User: The target is an Rrf2 family transcriptional regulator from Actinomycetes, possibly just one domain of it.

Target sequence: MDTRFSVAVHALVLVSQAEEPDGPITSARIATSTGVNASYVRKVMAGLGQAGIVGSHPGSAGYHMLMDPRDVTLLAVHDAACGHPVHAIDMHRTPNDACVVGRHIEPVLTPMFAEAEDALRRALASRTLADCITAMRARLSPAERAELNHGGTR

Starting minibinder: MSERERKRRRLIEMAAGINVYVLRDSPDGERVERIREHLLRLFEMRGFSAEEAEEMYREVLELARAQ

Predicted starting complex, target first:
């Protein structure tokens, strides 16, 4: 299971919501909050950077948003962080062609699986980082909102 | 194909895939325009001239709309 997607969304909430006086959101701060190591975080953030979603300062100064959260779809985050399009349904590769089902199953299922995967991609594209931020803030107490504004720490 | 042409192609394909449903389907012209401006800045940051970036954006639109 590839957790780069959820780690990326988590990191982008931190980066987009931290206020300037608390300093930049670094890979170390993201690693602490996500519970994954800093090397893994840097790989995820590099993908987001290649896609133009975040920028980084020289050295270890941290990350900043290059896109408005309203324009960052969950599909974009997935593809950038994972380095590949969404793929949820595998096809077995070598059915026995001595069987009539084996000869024809792939062309029968291929368009059906493509339709299902397109529905998943459309669902992810229908949600944005801004939606995630709104949903999170709706769950928070006033004290917790202050924590979020300070990079996820009290 | 050259390294620069490969880089150009990869950026176009990535941008089209990431933005396909907005560029192809969105009725929101302001959202599309913000994405256009972002992509032009991205391409220039990656070493392409403003004129090259405009051409790359047109290719992104064509690729997204063909899907």
């Amino acid at each position: 299971m590839d957790t780069r997607f959820s780690v990326a969304v988590h990191a982008l909430v931190l980066v987009s919501q931290a206020e300037e006086p608390d300093g930049p959101i670094t890979s170390a701060r993201i690693a602490t909050s996500t519970g994954v190591n800093a090397s893994y975080v840097r790989k995820v953030m590099a993908g987001l950077g290649q896609a133009g979603i975040v920028g980084s300062h020289p050295g270890s100064a941290g990350y900043h948003m290059l896109m408005d959260p309203r324009d960052v779809t969950l599909l974009a985050v997935h593809d950038a962080a994972c380095g590949h399009p969404v793929h949820a349904i595998d096809m077995h590769r070598t059915p026995n062609d001595a069987c009539v089902v084996g000869r024809h199953i792939e062309p029968v299922l291929t368009p059906m699986f493509a339709e299902a995967e397109d529905a998943l991609r459309r669902a992810l594209a229908s949600r944005t980082l801004a939606d995630c931020i709104t949903a999170m803030r709706a769950r928070l107490s006033p004290a917790e909102r202050a924590e979020l504004n300070h990079g996820g720490t009290r | 194909m050259s390294e620069r042409e490969r880089k150009r192609r990869r950026l176009i394909e990535m941008a089209a895939g990431i933005n396909v449903y907005v560029l192809r389907d969105s009725p929101d012209g302001e959202r599309v325009e913000r994405i256009r401006e972002h992509l032009l800045r991205l391409f220039e940051m990656r070493g392409f001239s403003a004129e090259e970036a405009e051409e790359m954006y047109r290719e992104v639109l064509e690729l997204a709309r063909a899907q």

What is the site like?

Expert: It is mostly helical, with small residues such as Ala51 and Ala76 alongside charged ones such as Asp71, Asp79 and Arg122. Two binder helices face it. All structures here are computed, so every effect on binding is a prediction, not a measurement.

User: What does p.Arg34Gln/p.Leu42Phe do to the binder?

Expert: It makes a poorer predicted binder, with no reliable pose. In helix 2, Arg34 forms a salt bridge with the target's Asp71, despite nearby Arg70, and Leu42 grazes target residues 50 to 52. Neutral glutamine cannot keep that bridge and phenylalanine adds bulk, so either could be responsible.

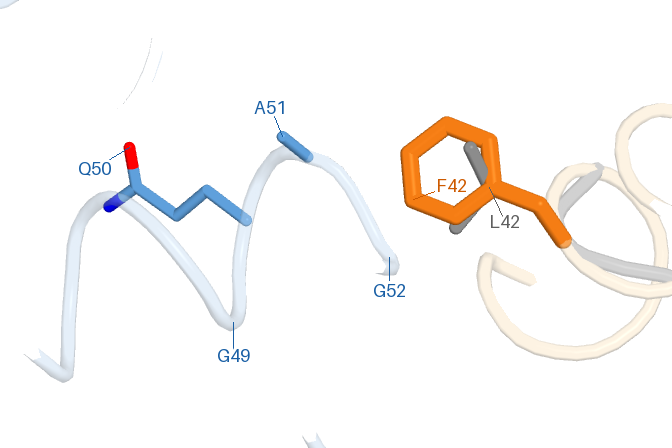
Substitution p.Leu42Phe, laid onto the earlier pose, near target Gln50, Ala51 and Gly52, with the old side chain gray, the new orange and target residues blue. Each close-up shows one of several predicted models, with close polar atoms joined by dashes; some don't hold up in repeat predictions, and the text doesn't count them.

User: And p.Arg31Tyr/p.Leu42Pro?

Expert: This candidate is also a poorer predicted binder and cannot be placed confidently. Arg31 only brushes the target around Asp71 and Thr73. Proline at 42 may disrupt helix 2, though tyrosine's effect is not separated.

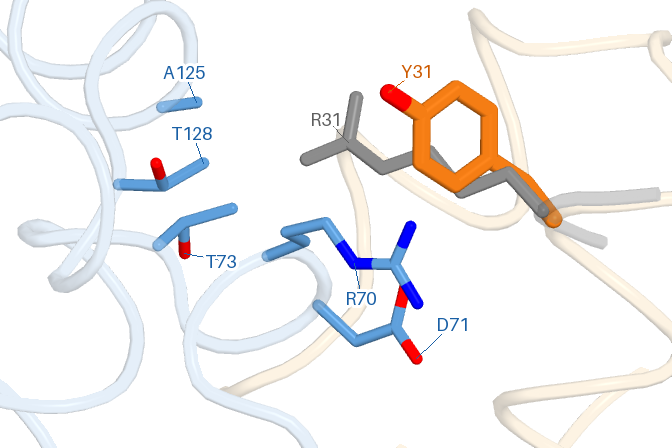
Substitution p.Arg31Tyr near target Arg70, Asp71 and Thr73.

User: What about p.Asp25Pro/p.Arg34Ala?

Expert: The result is a poorer predicted binder with an uncertain pose. Asp25, in helix 1, pairs with the target's Arg122, and Arg34 with Asp71. Neither replacement can form a salt bridge, which plausibly explains the decline.

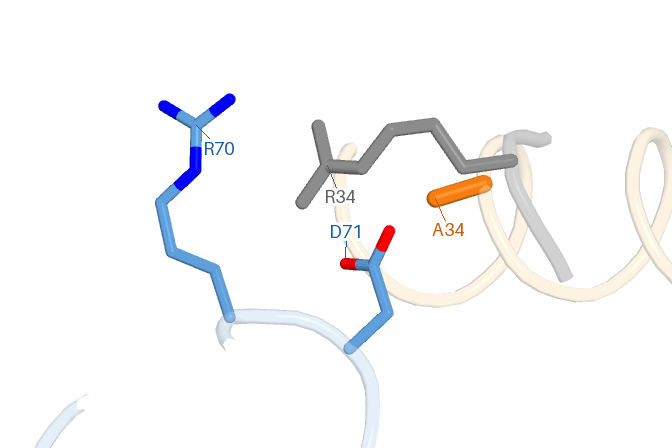
Substitution p.Arg34Ala near target Arg70 and Asp71.

User: How does p.Asn19Tyr fare?

Expert: It gives a far better predicted binder and becomes the parent sequence. Asn19, in helix 1, has no steady contact, whereas tyrosine just reaches the target's Met67 and Ala76. The ring may cover nonpolar surface, but such light contact hardly explains so large a gain. Meanwhile, the binder's Arg46 loses its hydrogen bond to the target's Gly49 backbone.

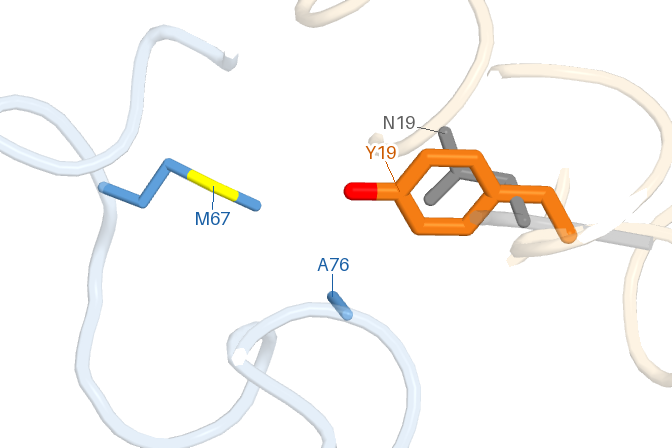
Substitution p.Asn19Tyr near target Met67 and Ala76.

User: What happens with p.Arg4Lys/p.Arg31Met?

Expert: The pair yields a poorer predicted binder. Position 4 has no steady contact either way. Met31 rests against the target's Asp71, where arginine only skims Thr73 and Ala125, and the binder's His38 gains a hydrogen bond to the target's Ala51 backbone. These contacts do not explain the decline.

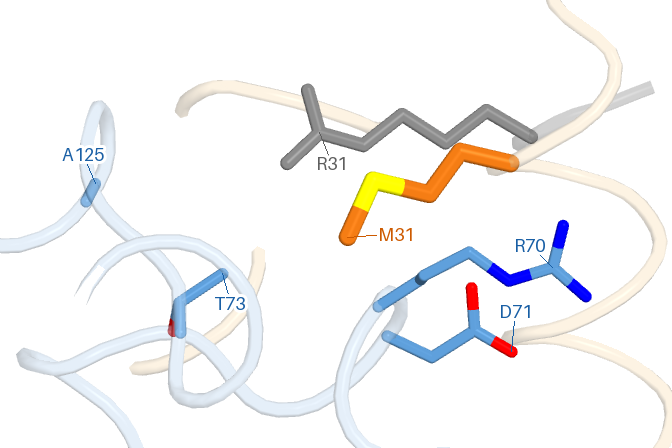
Substitution p.Arg31Met near target Asp71, Thr73 and Ala125.

User: And p.Ile35His/p.Leu42Ile?

Expert: That is a far poorer predicted binder, lacking a dependable pose. In the parent sequence, Ile35 grazes the target's Asp71 and Leu42 sits against Ala51. Histidine is more polar, and isoleucine branches closer to the backbone than leucine; either might upset how helix 2 fits.

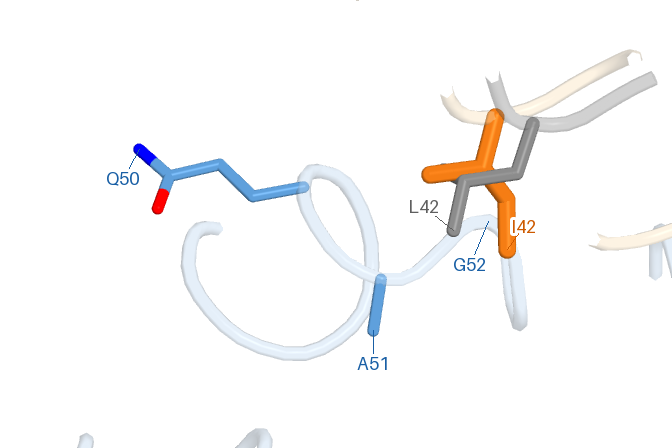
Substitution p.Leu42Ile near target Gln50, Ala51 and Gly52.

User: What comes of p.Ile18Ser/p.Arg31Met?

Expert: A better predicted binder, and both substitutions enter the parent sequence. Ile18 presses against the target's Ala76 and Asp79. Serine keeps the Ala76 contact and hydrogen-bonds to Asp79, and a hydroxyl probably suits that carboxylate better than a hydrocarbon does. Met31 again meets Asp71, and the binder's Tyr19 settles onto Ala76. Neither substitution is tested alone, so credit is shared.

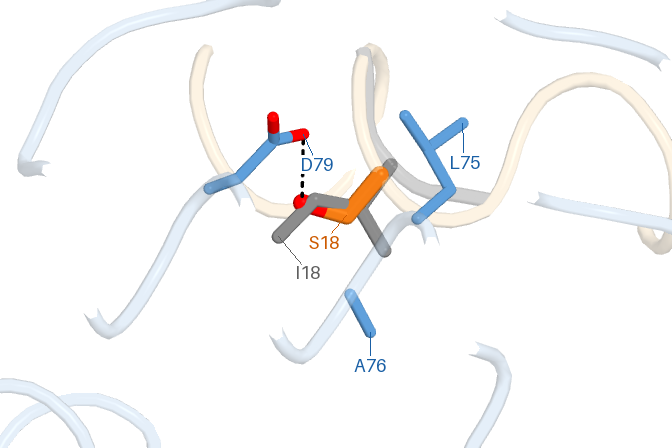
Substitution p.Ile18Ser near target Leu75, Ala76 and Asp79.

User: How about p.Ser18Asn/p.Met31Arg?

Expert: Together they make a far poorer predicted binder. Asn18 still touches the target's Ala76 but lacks the hydrogen bond to Asp79, and Arg31 only skims Asp71 where methionine packs. Both losses may matter, and added packing by the binder's Tyr19 and Ile35 does not compensate.

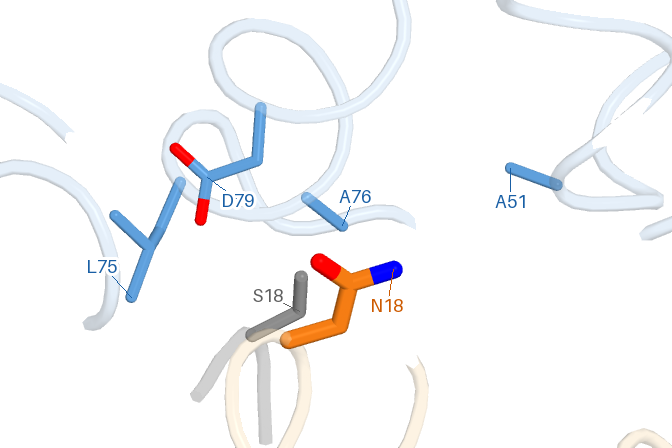
Substitution p.Ser18Asn near target Leu75, Ala76 and Asp79.

User: What does p.Met45Phe do?

Expert: It leaves a poorer predicted binder. Met45, in helix 2, lightly touches the target's Gly49 and Gly52, while phenylalanine brushes only Gly49. A rigid ring may adapt less well to this backbone-rich edge, though the contact change is small.

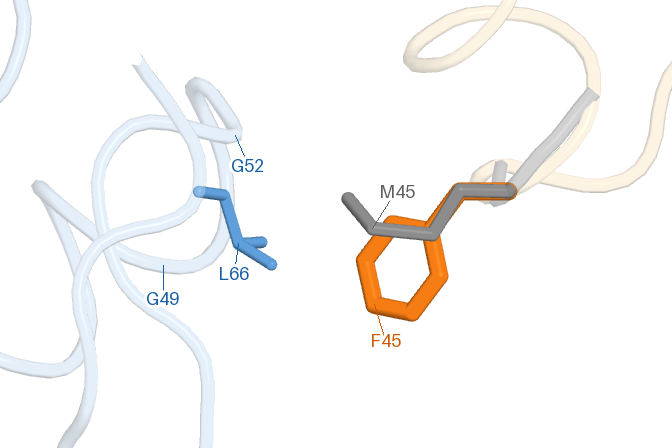
Substitution p.Met45Phe near target Gly49, Gly52 and Leu66.

User: And p.Tyr19Met/p.Arg46Gln?

Expert: This candidate is a far poorer predicted binder. Tyr19's packing on the target's Ala76 and Arg46's hydrogen bond to the Gln50 backbone both vanish, and neither replacement finds a steady contact. Ser18 also loses its bond to Asp79. New bonds, from binder Arg24 to target Asp118 and binder His38 to target Gly52, apparently cannot offset this.

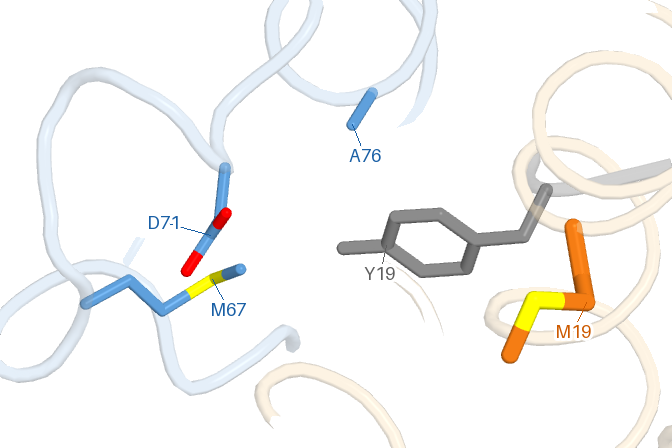
Substitution p.Tyr19Met near target Met67, Asp71 and Ala76.

User: What about p.Ser18Asn alone?

Expert: By itself it produces a far poorer predicted binder, with no trustworthy pose. Polarity alone seems insufficient here: serine's short reach probably lets it bond to the target's Asp79 while fitting beside Ala76.

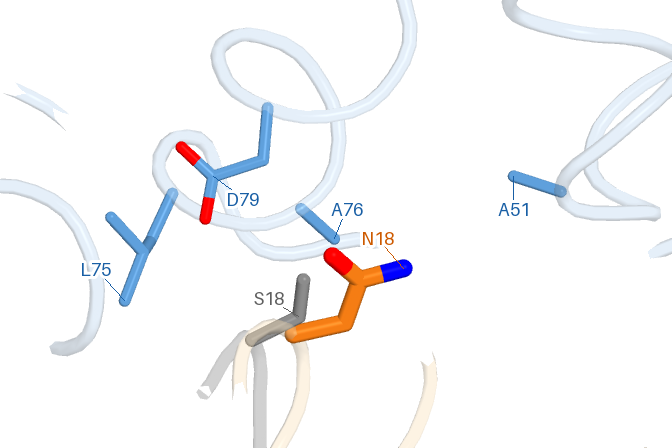
Substitution p.Ser18Asn near target Ala51, Ala76 and Asp79.

User: How does p.Arg24Val/p.Leu42Asp turn out?

Expert: It is a far poorer predicted binder. Val24 removes a like charge near the target's Arg122 but makes no steady contact. Asp42 gives up leucine's packing on Ala51 and merely grazes Gly52, although the binder's Arg46 regains its bond to Gly49. A charge beside nonpolar Ala51 may be costly, but valine could contribute too.

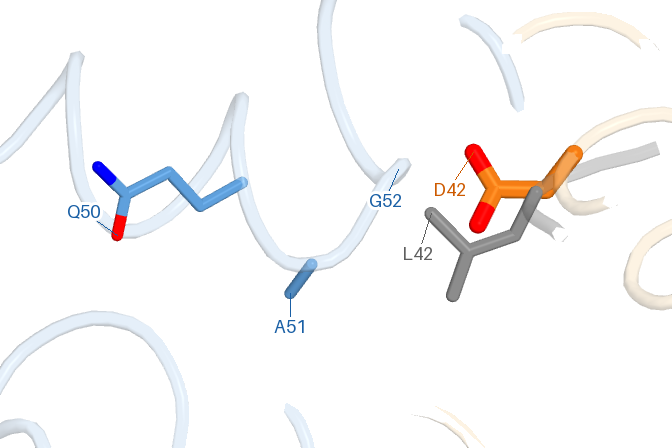
Substitution p.Leu42Asp near target Gln50, Ala51 and Gly52.

User: And p.Gly17Phe/p.Met31Leu?

Expert: These give a far poorer predicted binder. Like glycine, Phe17 in helix 1 only brushes the target's Leu75 and Asp79, now also Pro85, and Leu31 keeps the packing on Asp71. The ring might crowd the interface, but the contacts show no clear cause.

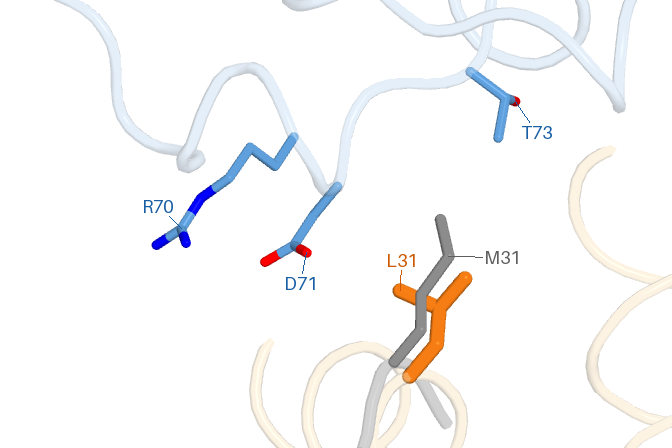
Substitution p.Met31Leu near target Arg70, Asp71 and Thr73.

User: What is the effect of p.Tyr19Trp/p.Leu42Phe?

Expert: A far poorer predicted binder results. Trp19 keeps tyrosine's contact with the target's Ala76 and adds Met67, while Phe42 sits on Ala51 as leucine does. The contacts do not account for the drop, though one or both larger side chains may fit awkwardly.

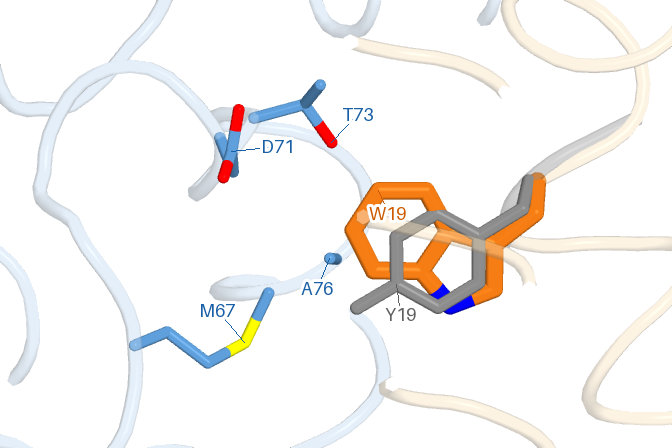
Substitution p.Tyr19Trp near target Met67 and Ala76.

User: What about p.Gly29Arg/p.Val32Ile?

Expert: This is a better predicted binder, and it becomes the parent sequence. Neither helix 2 position touches the target steadily, before or after. Both new residues favor helices more than the old ones, so the benefit could come through the binder's own fold.

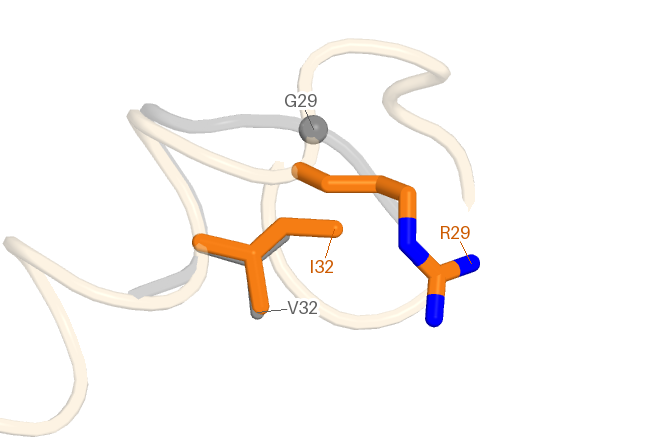
Substitutions p.Gly29Arg/p.Val32Ile, with no target residue close enough to be drawn.

User: And p.Ser18Pro/p.Ile32Val?

Expert: The pair makes a far poorer predicted binder. Pro18 lies against the target's Leu75 and Ala76, but cannot donate serine's hydrogen bond to Asp79 and may distort helix 1. Position 32 still has no steady contact, and its share of the loss is unknown.

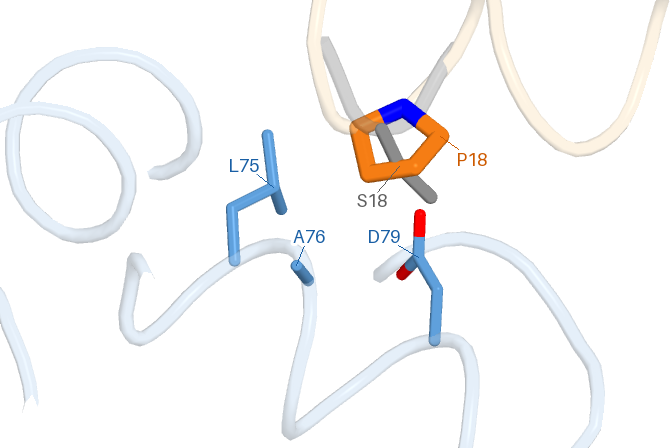
Substitution p.Ser18Pro near target Leu75, Ala76 and Asp79.

User: Which design is best overall?

Expert: The one carrying p.Ile18Ser/p.Asn19Tyr/p.Gly29Arg/p.Arg31Met/p.Val32Ile is a far better predicted binder than the start, with a confidently modeled interface.

Final sequence: MSERERKRRRLIEMAAGSYVYVLRDSPDREMIERIREHLLRLFEMRGFSAEEAEEMYREVLELARAQ

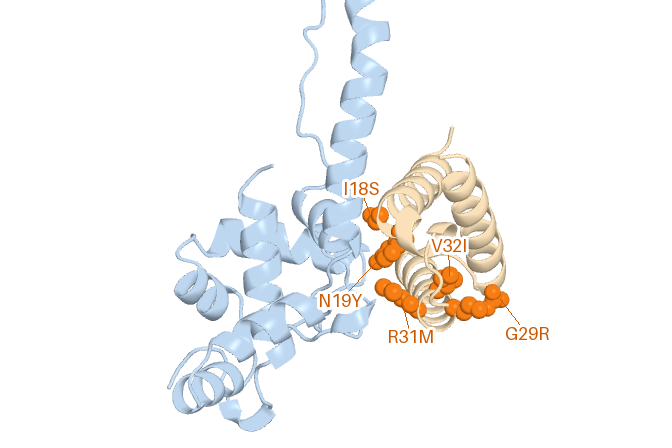
The final complex, with the target pale blue, the binder pale orange and side chains that differ from the start as orange spheres.

User: What does this target want from a binder?

Expert: On helix 1, the predictions favor a small hydroxyl at 18 for the target's Asp79 and tyrosine at 19 over Ala76. The binder's Tyr21, never varied, lies against target Leu75, Arg121, Arg122 and Ala125 and hydrogen-bonds to Asp118, while an acidic residue at 25 pairs with Arg122.

On helix 2, the favored design sets Met31 and positively charged Arg34 against the target's Asp71, His38 against Gly52 and Met67, Leu42 on Ala51, and Arg46 at the Gln50 backbone. Helix-friendly residues at 29 and 32 may help indirectly.

The predictions argue against asparagine at 18 and phenylalanine at 45. Less certainly, since those substitutions come in pairs, they disfavor helical prolines, losing the salt bridges, replacing Leu42 and adding bulkier rings at 17 or 19.